Minibinder edits at a surface of TsaE

A tyrosine on a loop of TsaE, a tRNA threonylcarbamoyladenosine biosynthesis protein from Enterococcaceae, marks the site where a 90-residue minibinder is modelled. All structures and binding outcomes here are computed, and none has been checked by experiment.

Target sequence: MITLVDTTATERLGKIIGTVAEPSDNLVLTGDLGAGKTTLTKGIALGLGIDQMIKSPTYTIIREYQQGRIPLYHMDVYRIEAGADDLGLDDYFEGDGLSVVEWGQQLGEYMPEDYLELILSKDDQDENLRKVELLAKGIQAEKFQSRILKAWEAE

Starting binder: SREELAQIARRLRDPEARQRVIELVREALASDDKDEVADLMAEIVRIFDEHDPDAGLQLMVFQQRNRKPGGPPLEREALEEFLEELEALQ

Modelled complex:
Amino acid sequence: MITLVDTTATERLGKIIGTVAEPSDNLVLTGDLGAGKTTLTKGIALGLGIDQMIKSPTYTIIREYQQGRIPLYHMDVYRIEAGADDLGLDDYFEGDGLSVVEWGQQLGEYMPEDYLELILSKDDQDENLRKVELLAKGIQAEKFQSRILKAWEAE
Amino acid sequence: SREELAQIARRLRDPEARQRVIELVREALASDDKDEVADLMAEIVRIFDEHDPDAGLQLMVFQQRNRKPGGPPLEREALEEFLEELEALQ
């Protein structure tokens, strides 16, 4: 559990994630509107060395950014129900970049076997605080989580 | 497939919306910037979604199903076919 005291802390966590990400790392962002997913994703882009404007993938399913150290594949699968097996998503999940998935629960059994979930929530009593729980599924996700936590705690 | 694009095109029944999409597809065909093409395709999907959410979803799925990492949102040949189908409805 990580506590983020403000938007700057959320962006810093994102930057760490982007800095330590390796090819085929898969990140699932879970949380309500306003929980910090956009700020975190902008931070991730910064950590990867992407200075392009990060745009919502709502109408594209996947938005790709090739500028950085490794590609960023930003996905919004909200409108994609279980049975998304013909979308070629494995090419991204098992590919050369970092996948960041919003609404991953929509994929059901078509989620990759290896992913790190970040659960972002607002604090009940302090509207400026955010909480992040990290849940790793798979060996690569456990290593991803370890790299993130090591870098976060080194400050 | 071209037939799937034709079916999607027919679902946009509003003439003004169709003309706007035609303009956006032409802009996409004229662009060498993959990010600009992605923006244009997102706007096209948004217009379809506004008028027929199922058609919007169908177009999104069509794009992604035919795409590879690092490739364009939609291949040039598909854009040309889509334009031809849209223009035929005018």

The binder's third helix lies against target Tyr59, while its fourth helix and the following loop reach target Ile61, Glu64, Leu87 and Tyr92. Each round edits the best design so far, initially the starting binder.

Round 1. The binder receives valine in place of Met60, which packs against target Tyr59 and Ile61, and proline in place of Arg67, which bonds to target Glu64 and the Ile62 backbone. Predicted affinity shows a large decline from the starting design. Val60 keeps only Ile61, and Pro67 rests on target Leu87 and Tyr92. Shorter reach and lost polar bonds could both contribute.

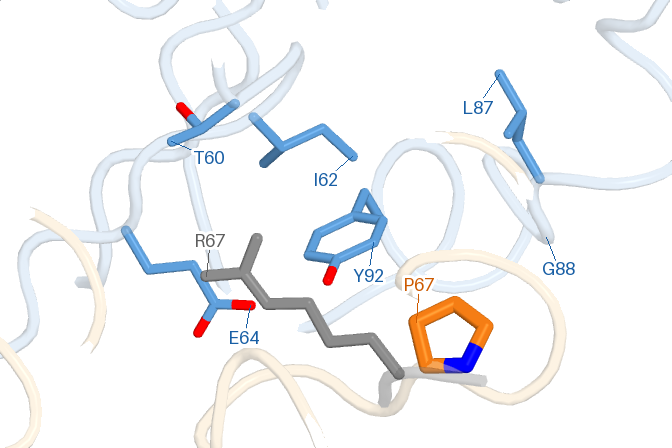
Proline in place of Arg67 near target Ile62, Glu64, Leu87 and Tyr92, with the old side chain gray, the new one orange and target residues blue. Dashes in these pictures mark polar contacts in a single prediction; the text follows the consensus of the predictions, so the two can differ.

Round 2. The edit is valine in place of Pro73, a binder loop residue with no steady target contact. Carrying it, the binder is improved in predicted binding, and the edit is kept. Val73 also makes no steady contact, but binder Arg67 gains a hydrogen bond to the target Thr60 backbone and packs against Ile62, while binder Gln64 loses its bond to target Tyr92. Removing the rigid proline may let the loop settle differently.

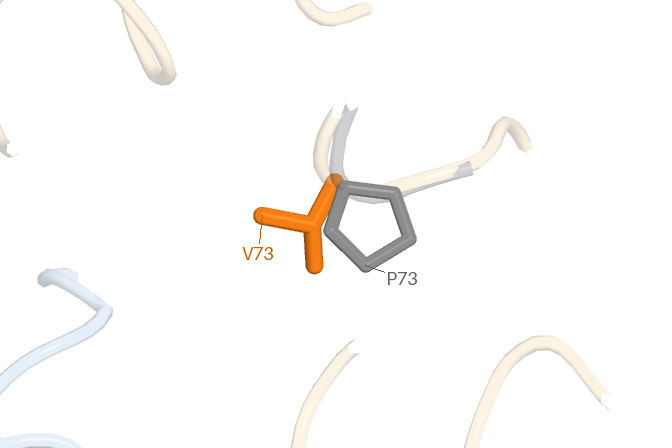
Valine in place of Pro73, with no target residue close enough to draw.

Round 3. The binder takes glutamine in place of Arg65, which here only grazes target Asp86 and Leu87. The edit is a neutral change for predicted binding and is not retained. Gln65 grazes the same pair, suggesting that the positive charge adds little.

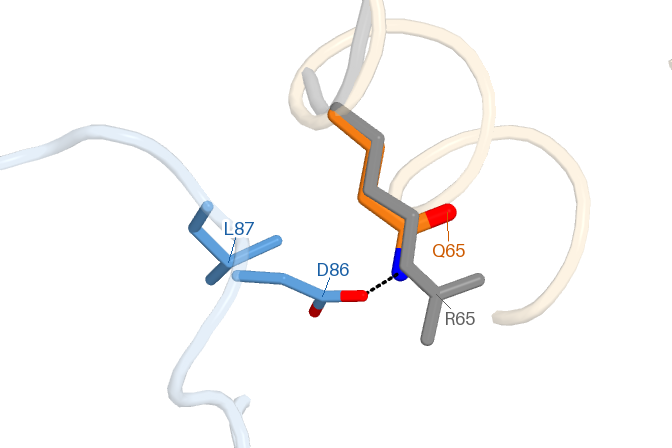
Glutamine in place of Arg65, beside target Asp86 and Leu87.

Round 4. One edit is glutamine in place of Asp49, which packs against target Tyr59 and forms a salt bridge with Arg79. The other is asparagine in place of Lys68, which brushes target Glu64 and Tyr92. Predicted affinity goes down sharply. Gln49 touches both former partners without the salt bridge, Asn68 stays peripheral, and binder Pro53 loses its backbone bond to target Arg79. Poorer anchoring of that arginine is plausible, though neither edit is tested alone.

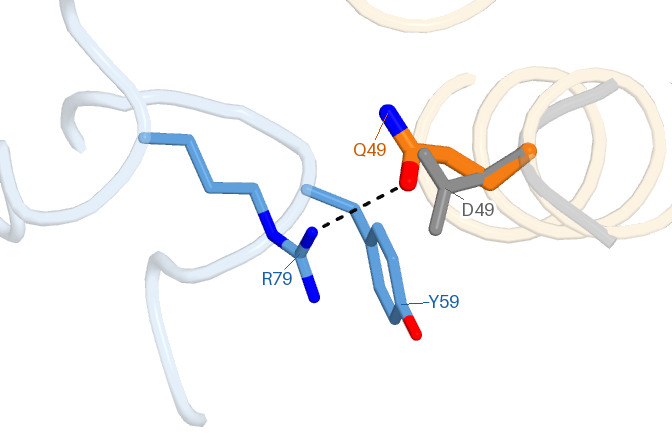
Glutamine in place of Asp49, beside target Tyr59 and Arg79.

Round 5. The fourth helix receives leucine in place of Val61 and methionine in place of Gln63, residues that lightly touch target Leu87 and Tyr59, respectively. The prediction is a better binder, and both edits are carried forward. Leu61 now packs against Leu87, while Met63 still only skims Tyr59. Added hydrophobic contact may help, but the credit belongs to the pair.

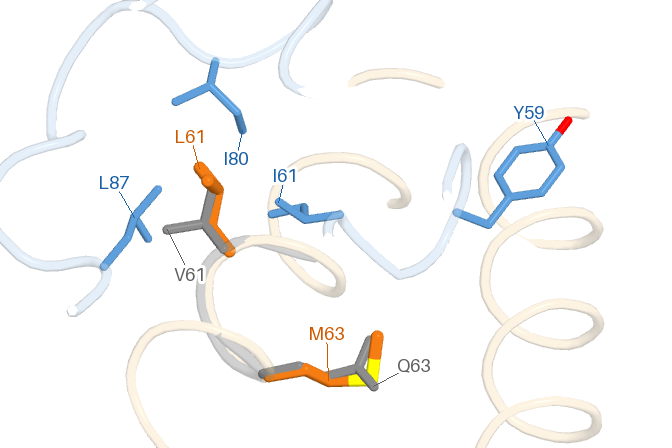
Leucine in place of Val61 and methionine in place of Gln63, near target Tyr59, Ile61, Ile80 and Leu87.

Round 6. The edits are tryptophan in place of Val45, which packs against target Tyr59, and valine in place of Leu61, which packs against target Leu87. Modelled affinity shows a steep decline from the best design so far. Val61 still meets Leu87, and Trp45 spreads across target Tyr59, Thr60, Ile61 and Arg79. Binder Met60 loses its packing on Tyr59 and Ile61, so the bulky ring may displace a useful neighbor, although the reversal at position 61 could also matter.

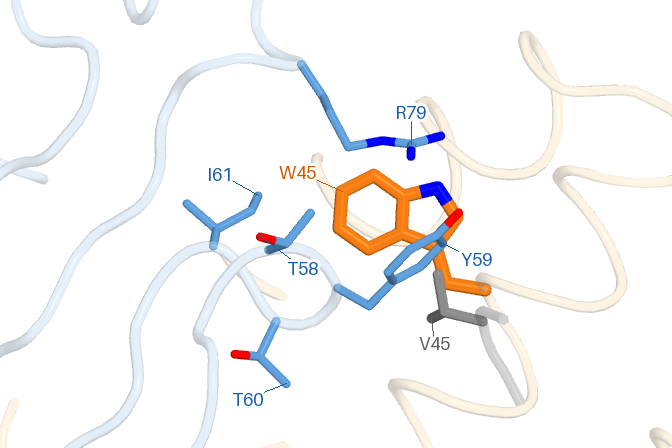
Tryptophan in place of Val45, near target Tyr59, Thr60, Ile61 and Arg79.

Round 7. The binder takes glutamate in place of Asp35, which hydrogen-bonds to target Gln52, and glutamate in place of Arg46, which lies against target Tyr59. With both, it is essentially unchanged in predicted binding, and neither is kept. Both contacts persist. Position 46 probably meets the ring through side-chain carbons, which either residue supplies.

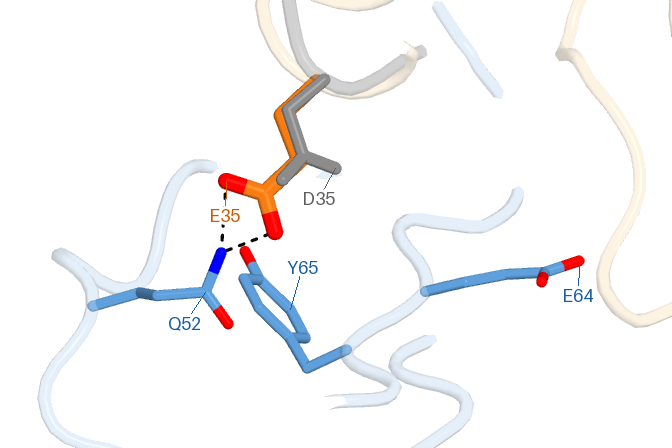
Glutamate in place of Asp35, near target Gln52, Glu64 and Tyr65.

Round 8. The edit is methionine in place of Val45, the binder residue resting on target Tyr59. It is a setback for predicted binding. Met45 keeps Tyr59 and adds target Thr60. The extra contact brings no benefit, suggesting that this space suits a compact side chain.

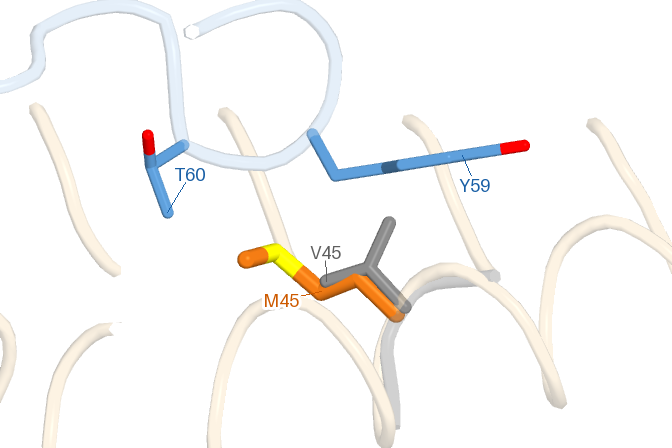
Methionine in place of Val45, beside target Tyr59 and Thr60.

Round 9. The binder receives isoleucine in place of Met60, which now packs against target Tyr59, Ile61 and Arg79. Predicted affinity goes down. Ile60 keeps all three partners, but binder Asp49 loses its packing on Tyr59, and binder Arg65 its salt bridge to target Asp86. Isoleucine, like valine, branches near the backbone and may fit less well than flexible methionine.

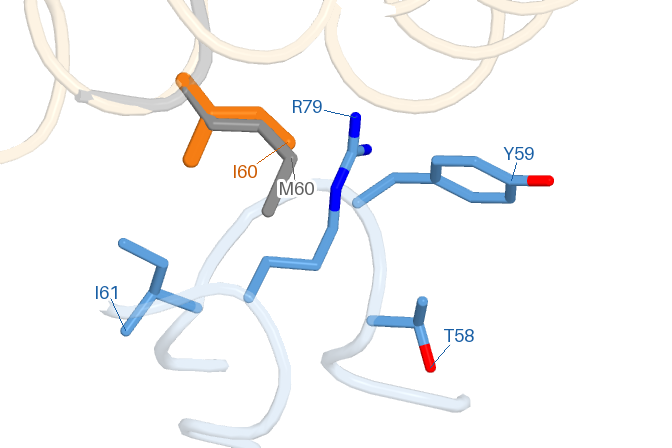
Isoleucine in place of Met60, near target Tyr59, Ile61 and Arg79.

Round 10. The edit is isoleucine in place of Ala42, which makes only faint contact with target Tyr59, Thr60 and Arg63. The prediction is a worse binder. Ile42 packs against Tyr59 and Thr60, while binder Asp39 stops packing against target Lys55. The added bulk may shift the third helix.

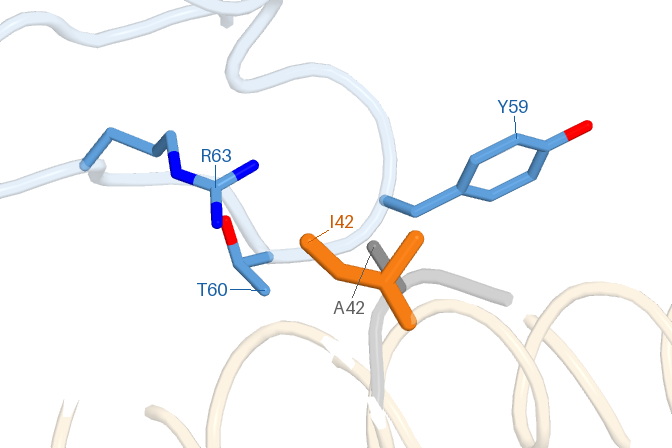
Isoleucine in place of Ala42, near target Tyr59, Thr60 and Arg63.

Round 11. The edits are tryptophan in place of Asp39, which forms salt bridges with target Lys55 and Arg63, and leucine in place of Gly70, whose backbone bonds to target Glu64. Computed affinity shows a large decline from the best design so far. Trp39 touches Lys55 but forms neither salt bridge. Leu70 keeps the backbone bond and adds packing on target Gln66, Pro71 and Tyr73. Lost charge pairing is a likely cause, though replacing a flexible glycine may also cost something.

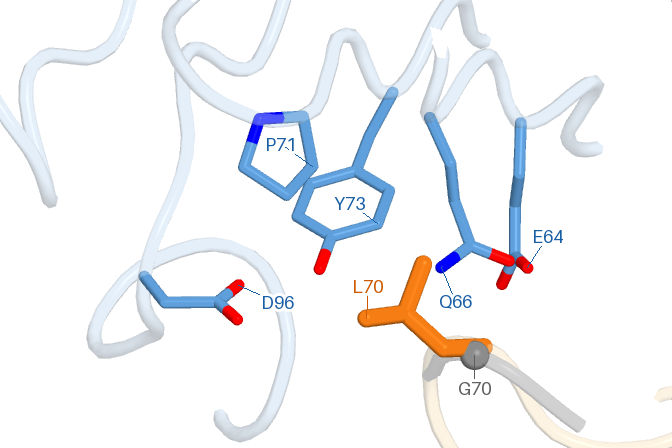
Leucine in place of Gly70, near target Glu64, Gln66, Pro71 and Tyr73.

Round 12. The binder takes isoleucine in place of Arg65, which in the best design so far forms a salt bridge with target Asp86. Carrying it, the binder is about unchanged in predicted binding, and arginine stays. Ile65 packs against target Leu87 instead, and binder Arg67 loses its salt bridge to target Glu64. Together with round 3, this suggests that position 65 is tolerant.

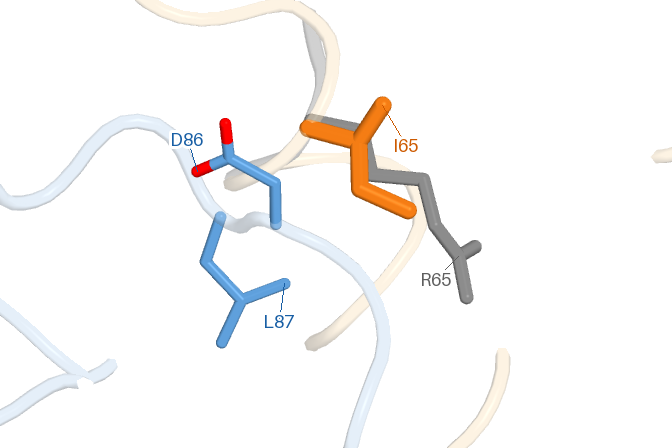
Isoleucine in place of Arg65, beside target Asp86 and Leu87.

Round 13. One edit is isoleucine in place of Val45, against target Tyr59. The other is glutamine in place of Arg67, which bonds to target Glu64 and the backbones of Thr60 and Ile62. The pair is a major setback for predicted binding. Ile45 still meets Tyr59, but Gln67 merely brushes target Glu64 and Tyr92. Glutamine probably lacks the reach and hydrogen-bond donors to replace arginine, though extra bulk at position 45 may share the blame.

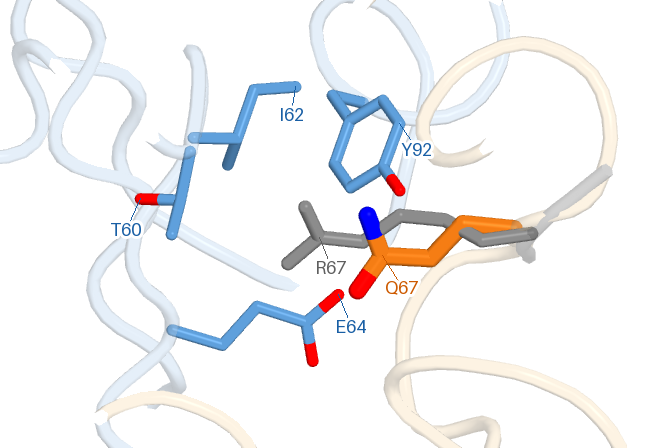
Glutamine in place of Arg67, near target Thr60, Ile62, Glu64 and Tyr92.

Round 14. The edit is aspartate in place of Ala42, the small residue near target Tyr59, Thr60 and Arg63. Predicted affinity goes down. Asp42 packs against Tyr59 and hydrogen-bonds to its backbone, while binder Arg65 leaves target Asp86. Since both polar and hydrophobic replacements fare worse, limited room is the likelier explanation.

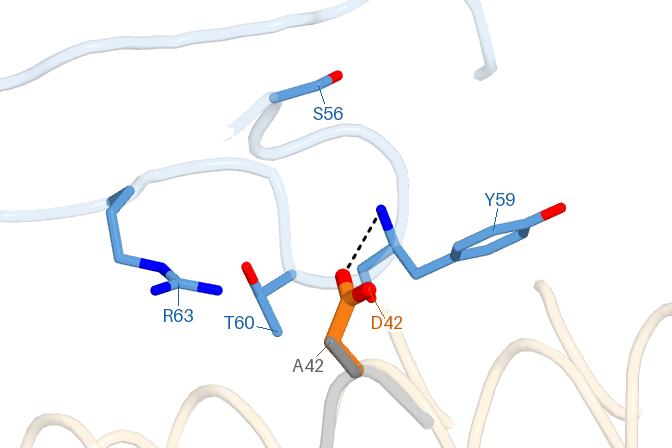
Aspartate in place of Ala42, near target Ser56, Tyr59, Thr60 and Arg63.

Round 15. The binder receives isoleucine in place of Leu61, which packs against target Leu87, and isoleucine in place of Pro69, which rests on target Tyr73, Asp91 and Tyr92. The prediction is no real change in binding, and neither edit is kept. Binder Ile69 retains all three partners, while binder Ile61 only grazes Leu87. Close packing there may be dispensable, unless the edits offset each other.

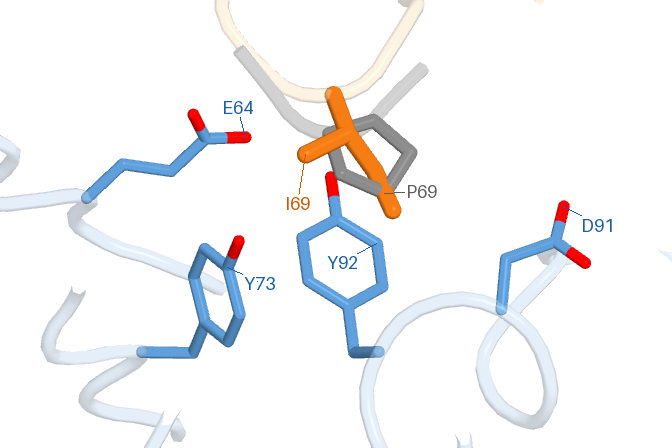
Isoleucine in place of Pro69, near target Glu64, Tyr73, Asp91 and Tyr92.

Round 16. The edits are glycine in place of Asp35, the partner of target Gln52, and again isoleucine in place of Pro69, against target Tyr73, Asp91 and Tyr92. Predicted affinity shows no clear departure from the best design so far, which stands. Gly35 gives up the Gln52 bond, and Ile69 preserves the loop's packing. That bond appears to contribute little.

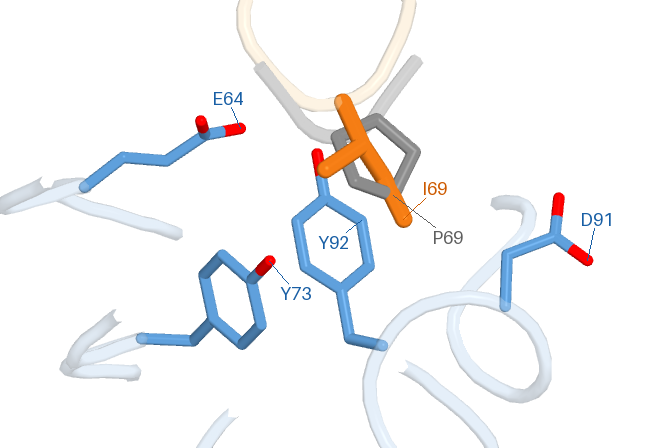
Isoleucine in place of Pro69, here accompanying glycine at position 35, near target Glu64, Tyr73, Asp91 and Tyr92.

The best design overall comes from round 5 and carries Leu61, Met63 and Val73. It is predicted to bind better than the starting binder, with a confidently modelled interface.

Final binder: SREELAQIARRLRDPEARQRVIELVREALASDDKDEVADLMAEIVRIFDEHDPDAGLQLMLFMQRNRKPGGPVLEREALEEFLEELEALQ

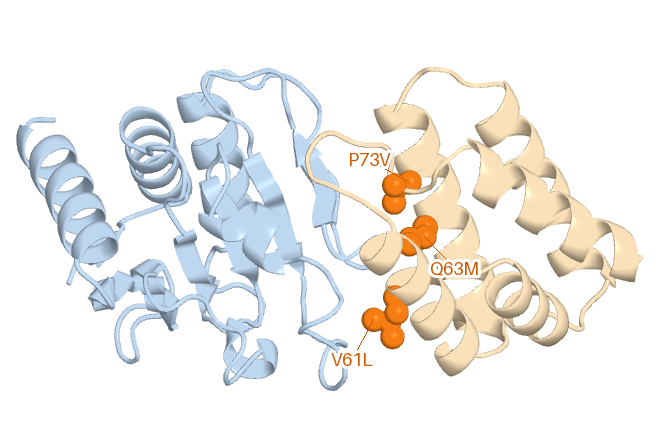
The final complex, with the target pale blue, the binder pale orange and side chains that differ from the start as orange spheres.

Around target Tyr59 and Ile61, the predictions favor a close fit: alanine at binder position 42, compact valine at 45 and flexible methionine at 60. They also favor acids at 39 and 49, facing target Lys55, Arg63 and Arg79, and arginine at 67, reaching target Glu64 and the neighboring backbone, although these charges were changed only in paired edits. Binder Gln64 lies against target Ile61, Ile62 and Leu87 but is untested.

Leucine at binder position 61 with methionine at 63 is favored, as is valine over proline at 73. Proline or isoleucine at 69 can cover target Tyr73 and Tyr92, and positions 35, 46 and 65 appear tolerant. The predictions argue against extra bulk at 42 or 45, branching near the backbone at 60, and giving up the charged anchors, even when the replacement touches more of the target.